The target is a DUF1033 domain-containing protein from Nosocomiicoccus ampullae, possibly just one domain of it.

Its sequence: MYEIVIITADYEGWWLFDEWREDVTLSHTFDNYETMKLKYDQIYKSLEDKYPSIKRGKYNIPAFFSCCEIEYCDDCDDDMQIYHSLVVLKDKKVIEIN

The site combines aromatic residues (Tyr11, Trp14, Trp15, Phe17, Tyr59), acidic ones (Asp10, Asp18, Glu19, Asp74, Asp75, Asp77, Asp78) and the positively charged Lys58. An 86-residue minibinder meets it mainly with its second and third helices.

The starting binder: SKEERRKLAKENREYIEEVMEMLKKMAKEDLDEDDRQEANFIIKKVNKLAASLKNAKKSKKLRKRLERFVKRFKEDVAEDKARRAQ

The predicted pose of the binder on its target:
Amino acid sequence: MYEIVIITADYEGWWLFDEWREDVTLSHTFDNYETMKLKYDQIYKSLEDKYPSIKRGKYNIPAFFSCCEIEYCDDCDDDMQIYHSLVVLKDKKVIEIN
Amino acid sequence: SKEERRKLAKENREYIEEVMEMLKKMAKEDLDEDDRQEANFIIKKVNKLAASLKNAKKSKKLRKRLERFVKRFKEDVAEDKARRAQ
């Protein structure tokens, strides 16, 4: 069971805080790797076309962003960069995708 | 109250020292690039908390958020050590 999610938050998605599913804005599930990978590549291309900047962290998770997408973070009392992070899970565990 | 603000500032200063000591110990363990990126991020948040110690409302918020990042960082480093131990 594979799942592709986008975490949209004022933190990069590789942090994977206990409540990270509350920040998911897109979720797709798949029975096999090959159909998952096709959809992953489509989503990756879409994010790459939409957002000019990317950084990577744990599990090779890409966090896509635009310097113009900043929101006030009440918890930080500061303006914070918004990231769209593309994450893949296998059997509810985060996995690395090439 | 003034006493409550002093107590909070002291507790946060002690937490900052604890986090910085943890980072110092972990730096000696030859962190991988991803863990080093997380450590550098935590240092930035520590500095922000340290600059805000006199503001009780802001420092409470910053401390709570920093605690979340520190917890994940410790787990990430522990996972990496377990993986390398083979």
């Amino acid at each position: 069971m594979y799942e592709i999610v986008i975490i949209t938050a004022d933190y990069e998605g590789w942090w994977l805080f206990d409540e990270w599913r509350e920040d998911v804005t897109l979720s797709h599930t798949f029975d096999n790797y090959e159909t998952m990978k096709l959809k992953y590549d489509q989503i990756y291309k879409s994010l790459e076309d939409k957002y000019p900047s990317i950084k990577r962290g744990k599990y090779n998770i890409p966090a896509f962003f635009s310097c113009c997408e900043i929101e006030y973070c009440d918890d930080c009392d500061d303006d914070m960069q918004i990231y769209h992070s593309l994450v893949v899970l296998k059997d509810k565990k985060v996995i690395e995708i090439n | 109250s003034k006493e409550e603000r002093r107590k909070l500032a002291k507790e946060n200063r002690e937490y900052i020292e604890e986090v910085m000591e943890m980072l110092k110990k972990m730096a000696k363990e030859d962190l991988d690039e991803d863990d080093r990126q997380e450590a550098n991020f935590i240092i930035k948040k520590v500095n922000k908390l340290a600059a805000s110690l006199k503001n009780a409302k802001k420092s409470k918020k910053l401390r709570k958020r920093l605690e979340r990042f520190v917890k994940r960082f410790k787990e990430d480093v522990a996972e990496d050590k377990a993986r390398r131990a083979q």

All structures and outcomes here are computed predictions, with nothing measured at the bench. Each round modifies the running best and is compared with it.

## Positions 68 and 72

What does Arg68Tyr + Arg72Leu do to the third helix? Both arginines rest on the target's Phe17, and Arg72 also packs against Trp15 and Leu16 and hydrogen-bonds to their backbone.

The variant ranks far worse, with no reliable pose. Leucine's side chain cannot make those hydrogen bonds, though either replacement could be responsible.

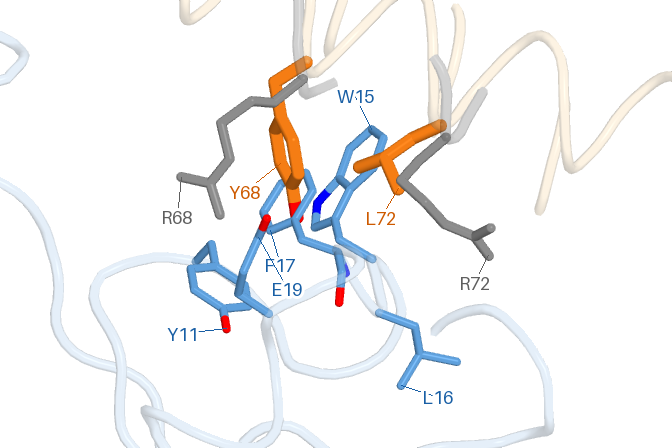
Arg68Tyr + Arg72Leu overlaid on the earlier pose near the target's Trp15, Leu16 and Phe17, with old side chains gray, new ones orange and target residues blue. Each close-up shows one of several predicted models, with close polar atoms joined by dashes; the description keeps to bonds found in a majority of the models.

## Positions 38 and 76

How does Glu38Met + Asp76Phe fare? The binder's Glu38 lies against the target's Trp15, and its Asp76 against the target's Lys58.

This pair ranks better and becomes the running best. Both new side chains touch Trp15 and Lys58, and the binder's Arg68 gains a salt bridge to the target's Glu19. Nonpolar groups probably suit the tryptophan ring and lysine's hydrocarbon stem, though the two contributions cannot be separated.

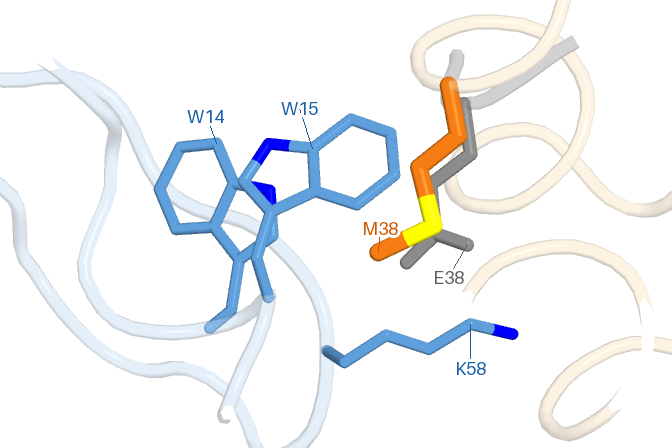
Glu38Met with the target's Trp14, Trp15 and Lys58.

## Position 69

What happens with Phe69Val? The binder's ring contacts the target's Tyr11, Trp15 and Phe17.

It ranks worse. Valine reaches only Trp15 and Phe17, and the Arg68 bridge to the target's Glu19 disappears. A small, branched side chain likely covers these aromatics less well.

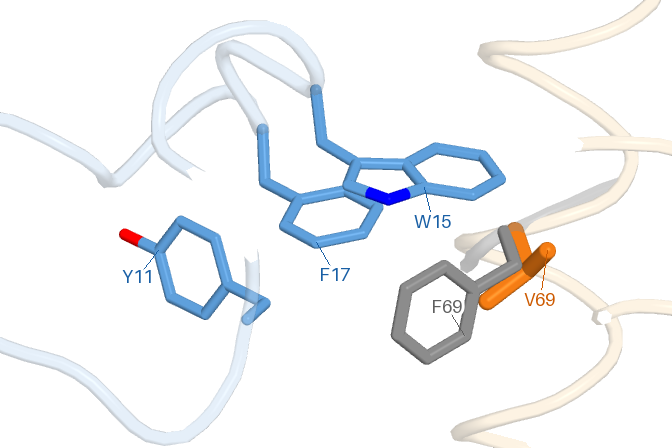
Phe69Val with the target's Tyr11, Trp15 and Phe17.

## Positions 34 and 35

Where does Asp34Glu + Asp35Gly lead? The binder's Asp34 sits against the target's Gly57 and Lys58, while Asp35 forms a salt bridge with that lysine.

The result ranks far worse and has no dependable pose. Glycine removes a charge partner and may loosen the helix, but it is not tested alone.

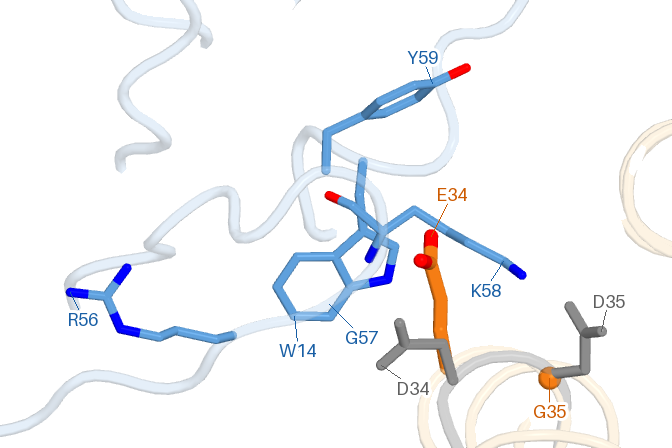
Asp34Glu + Asp35Gly overlaid on the earlier pose near the target's Gly57 and Lys58.

## Positions 61 and 68

What comes of Lys61Leu + Arg68Asn? The binder's Lys61 pairs with the target's Asp75, and Arg68 pairs with Glu19 while leaning on Phe17.

Together they rank worse. The new residues still touch Asp75 and Phe17, respectively, but both salt bridges vanish. Losing positive charge opposite an acidic surface is the likely cost.

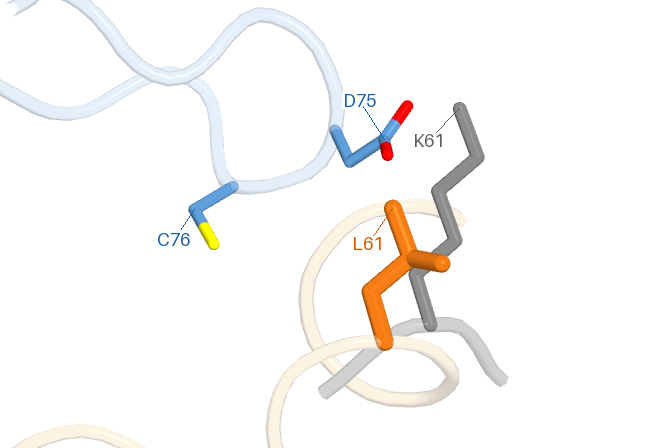
Lys61Leu with the target's Asp75 and Cys76.

## Position 34

What about Asp34Gly, which removes the binder side chain lying against the target's Gly57 and Lys58?

The ranking is about the same, and the running best stays. Glycine only grazes Lys58, suggesting that the aspartate contributes little overall.

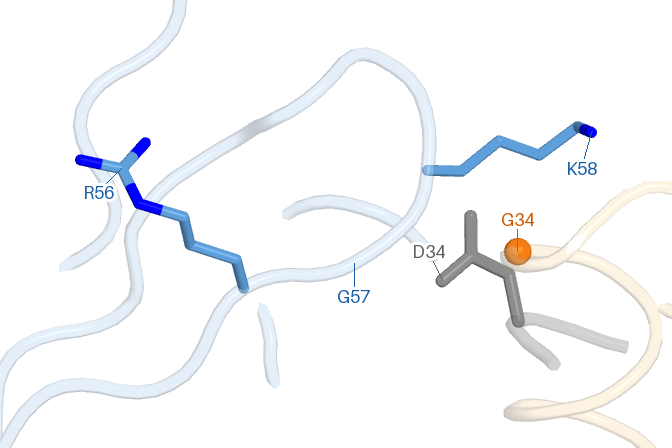
Asp34Gly with the target's Arg56, Gly57 and Lys58.

## Position 68

How does Arg68Met compare? The binder's arginine offers its stem to the target's Phe17 and its charge to Glu19.

Methionine ranks worse. It keeps the Phe17 contact but cannot form the salt bridge. As with asparagine earlier, packing alone seems an incomplete substitute for the charge.

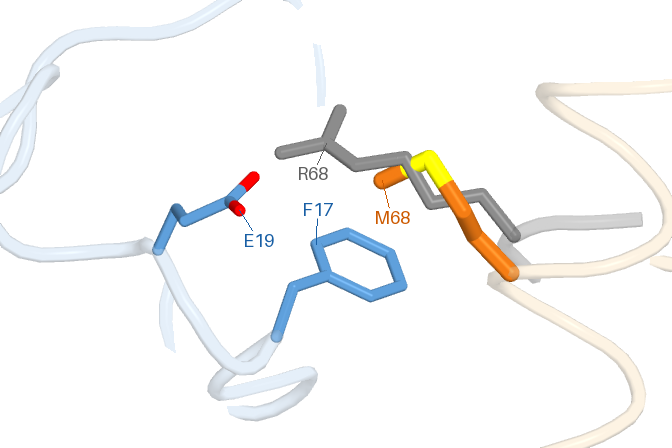
Arg68Met with the target's Phe17 and Glu19.

## Position 35

What follows from Asp35Glu, which lengthens a binder acid paired with the target's Lys58?

The longer version ranks worse, although the salt bridge survives. The contacts leave this unexplained; perhaps aspartate's shorter reach fits the spacing better.

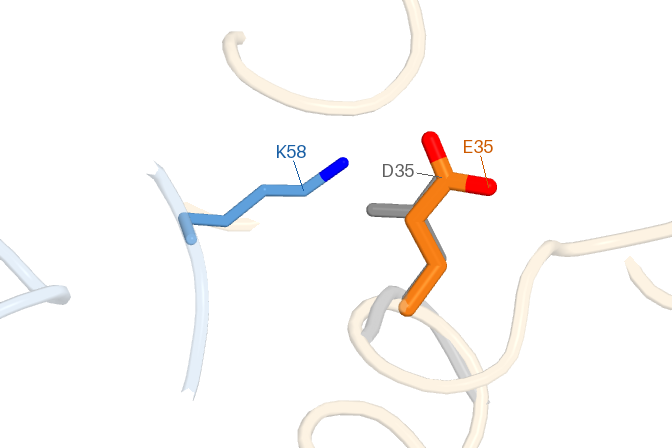
Asp35Glu with the target's Lys58.

## Position 62

Does Leu62Ile make a difference? The binder's leucine nestles against the target's Cys76.

It ranks about level and is not kept. Isoleucine leaves Cys76 and just brushes Asp75, so that particular contact appears dispensable.

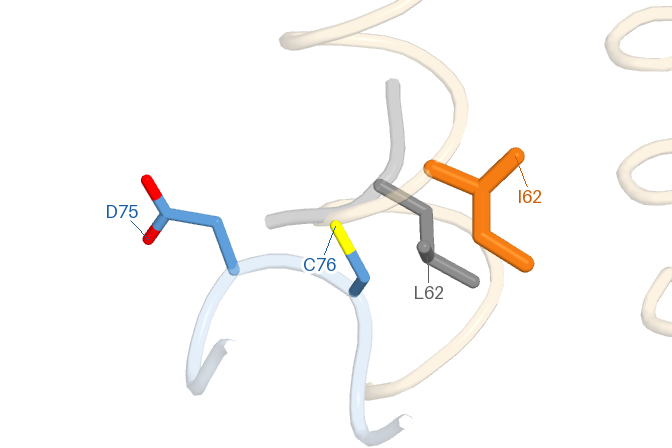
Leu62Ile with the target's Asp75 and Cys76.

## Positions 61 and 69

How does the binder take Lys61Arg + Phe69Ile? Its Lys61 bridges to the target's Asp75, and Phe69 meets Tyr11, Trp15 and Phe17.

The combination ranks far worse, and its placement is uncertain. Arginine preserves the charge while isoleucine removes a ring, so the valine result makes position 69 the likelier, though unproven, cause.

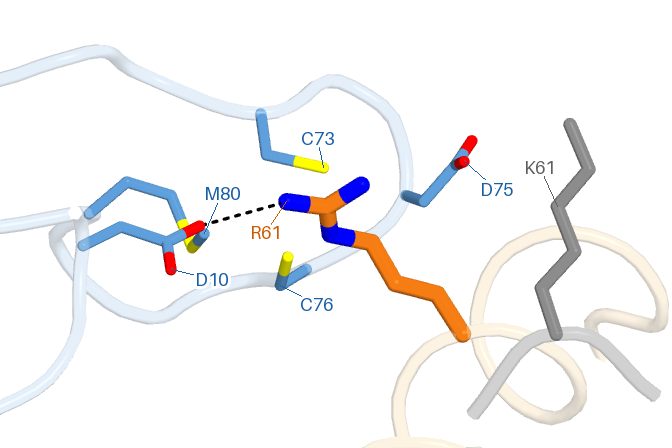
Lys61Arg with the target's Asp10, Asp75 and Cys76.

## Position 69 again

What does Phe69Tyr bring? It adds a hydroxyl to the binder ring touching the target's Tyr11, Trp15 and Phe17.

Tyrosine ranks better and joins the running best. It packs on Trp15 and Phe17 but no longer on Tyr11. The binder's Phe76 now touches the target's Tyr59, though that also happens in several worse variants. A large ring seems to suit this spot, but the contacts do not explain the hydroxyl's advantage.

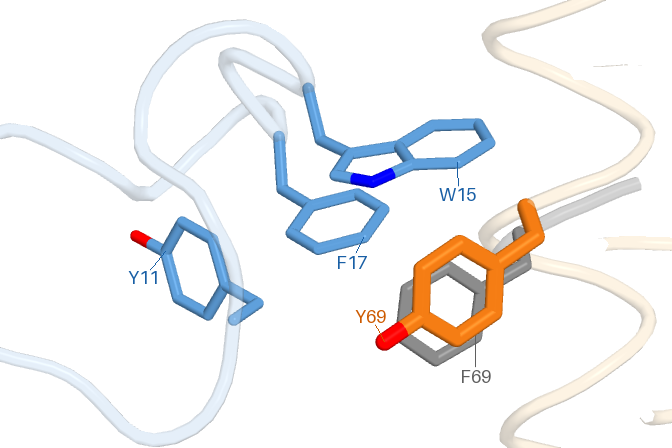
Phe69Tyr with the target's Tyr11, Trp15 and Phe17.

## Positions 32 and 62

What is the effect of Asp32Glu + Leu62Ala? The binder's loop residue Asp32 pairs with the target's Lys58, and Leu62 touches its Cys76.

This design ranks worse. Glu32 hardly reaches the lysine, Ala62 has no stable target contact, and the binder's Gln37 loses its hydrogen bond to the target's Arg56 backbone. Lost charge pairing, lost bulk or both could be the reason.

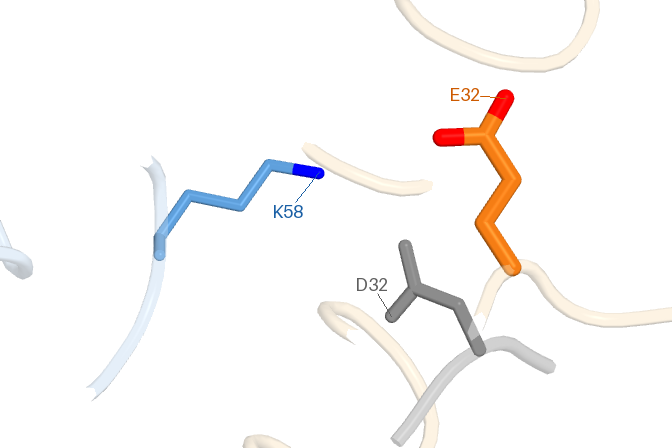
Asp32Glu with the target's Lys58.

## The ring at 69

How does Tyr69His turn out? The binder's tyrosine lies on the target's Trp15 and Phe17.

Histidine ranks far worse, yielding no trustworthy pose. Its ring is smaller and more polar, so this patch probably needs a broad nonpolar face as well as aromatic character.

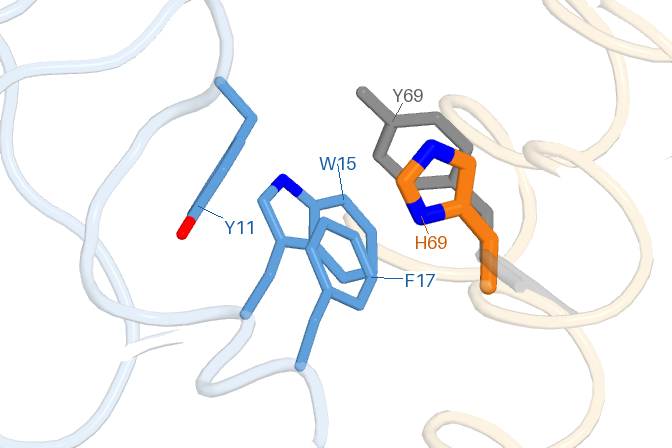
Tyr69His with the target's Tyr11, Trp15 and Phe17.

## Back to position 34

What does Asp34Ile do where the binder's aspartate meets the target's Gly57 and Lys58?

It ranks better and is carried forward. Isoleucine touches the same residues, plausibly offering a nonpolar fit that neither aspartate nor glycine provides. Contacts shift elsewhere too: the binder's Lys48 trades its bridge to the target's Asp78 for packing and a backbone hydrogen bond at Asp77, and Arg72 gains packing on the target's Trp15.

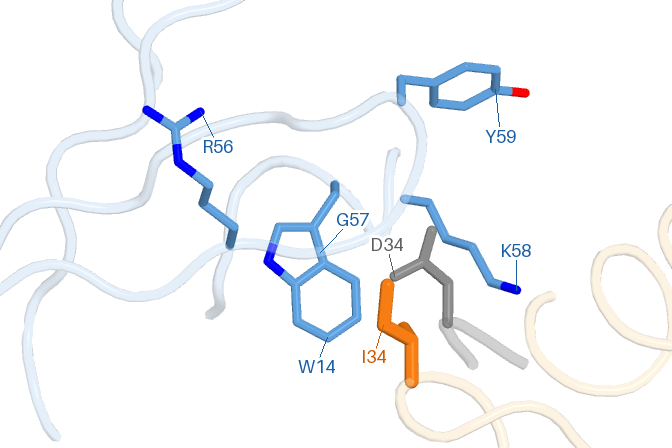
Asp34Ile with the target's Gly57, Lys58 and Tyr59.

## Position 79

What happens with Glu79Trp? The binder's glutamate now only skims the target's Tyr59.

The ranking is worse. Tryptophan makes no more contact, while the binder's Phe76 leaves Tyr59 and its Lys61 loses a bridge to the target's Asp74. The bulk may disturb nearby packing without adding any.

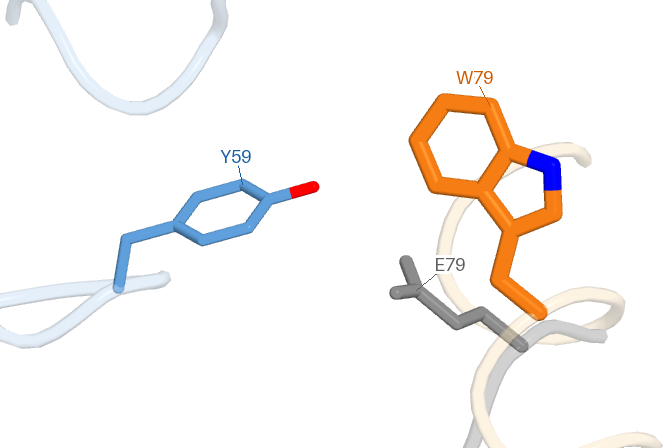
Glu79Trp with the target's Tyr59.

## Position 59

Does Ser59Ala matter? This serine in the binder's third helix makes no lasting contact with the target.

The variant ranks far worse and adopts a different pose. Alanine has no lasting contact either, so any explanation is indirect. The serine's hydroxyl might help hold the binder's own shape.

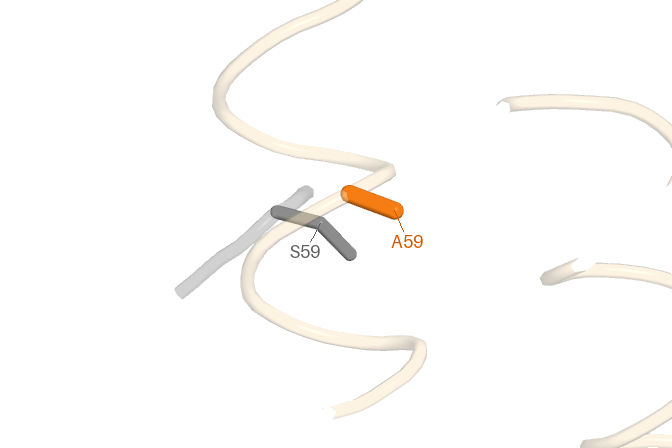
Ser59Ala, with the old binder overlaid on the new pose and no target residue near enough to draw.

## Position 76

How does Phe76Met compare? The binder's ring spans the target's Trp15, Lys58 and Tyr59.

The two rank about equally, and phenylalanine stays. Methionine keeps Trp15 and Lys58 but misses Tyr59, and a few contacts elsewhere lapse. Nonpolar bulk may matter more here than a ring.

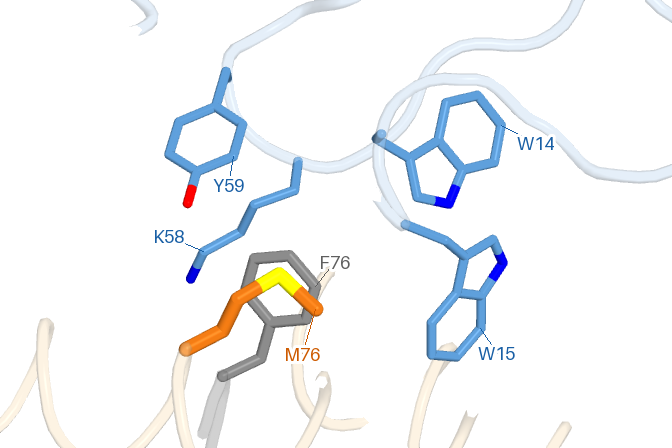
Phe76Met with the target's Trp14, Trp15, Lys58 and Tyr59.

## Positions 41 and 61

What results from Phe41Val + Lys61Arg? The binder's Phe41 rests on the target's Trp15, while Lys61 bridges to Asp74 and touches Asp75.

The pair ranks better and becomes the running best. Val41 still meets Trp15, Arg61 keeps the Asp74 bridge, and the binder's Arg65 picks up the Asp75 contact. Valine may ease crowding, or arginine may suit the acids; neither is isolated.

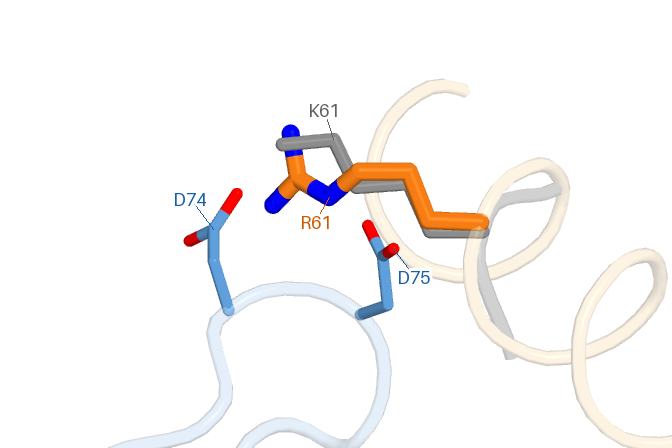
Lys61Arg with the target's Asp74 and Asp75.

## What this target wants

The overall best carries Asp34Ile + Glu38Met + Phe41Val + Lys61Arg + Phe69Tyr + Asp76Phe. It ranks far better than the start, with a confidently predicted interface.

Its sequence: SKEERRKLAKENREYIEEVMEMLKKMAKEDLDEIDRQMANVIIKKVNKLAASLKNAKKSKRLRKRLERYVKRFKEFVAEDKARRAQ

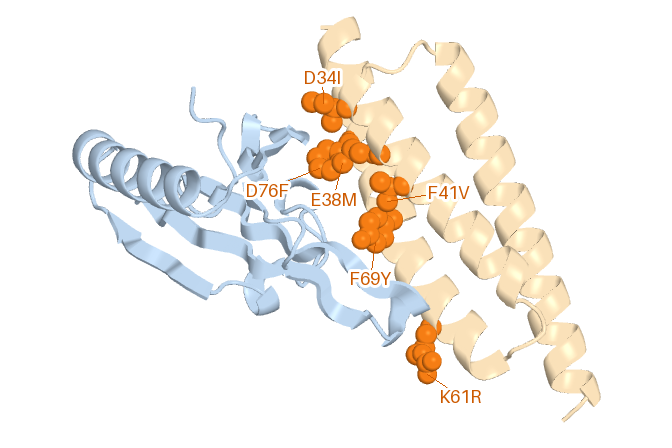
The final complex, with the target pale blue, the binder pale orange and side chains that differ from the start as orange spheres.

The predictions favor nonpolar cover around the target's Trp15, Phe17 and Lys58: isoleucine at binder position 34, methionine at 38, valine at 41, phenylalanine or methionine at 76, and a large ring, preferably tyrosine, at 69. The choices at 38 and 41 are supported only in combination.

Around that patch, they favor complementary charges. The binder's Asp35 and Asp80 pair with the target's Lys58, while the binder's own Lys58, Arg61, Arg65 and Lys71 meet the target's Asp77, Asp74, Asp10 and Asp18, respectively. Binder Arg72 and Lys48 hydrogen-bond to the target's backbone. Arginine is also preferred at 68, although its Glu19 bridge is absent from the final model.

The predictions discourage valine or histidine at 69, removing the third helix's positive charges, lengthening Asp35 and placing tryptophan at 79. They also favor keeping the binder's Ser59, even though it makes no steady contact with the target.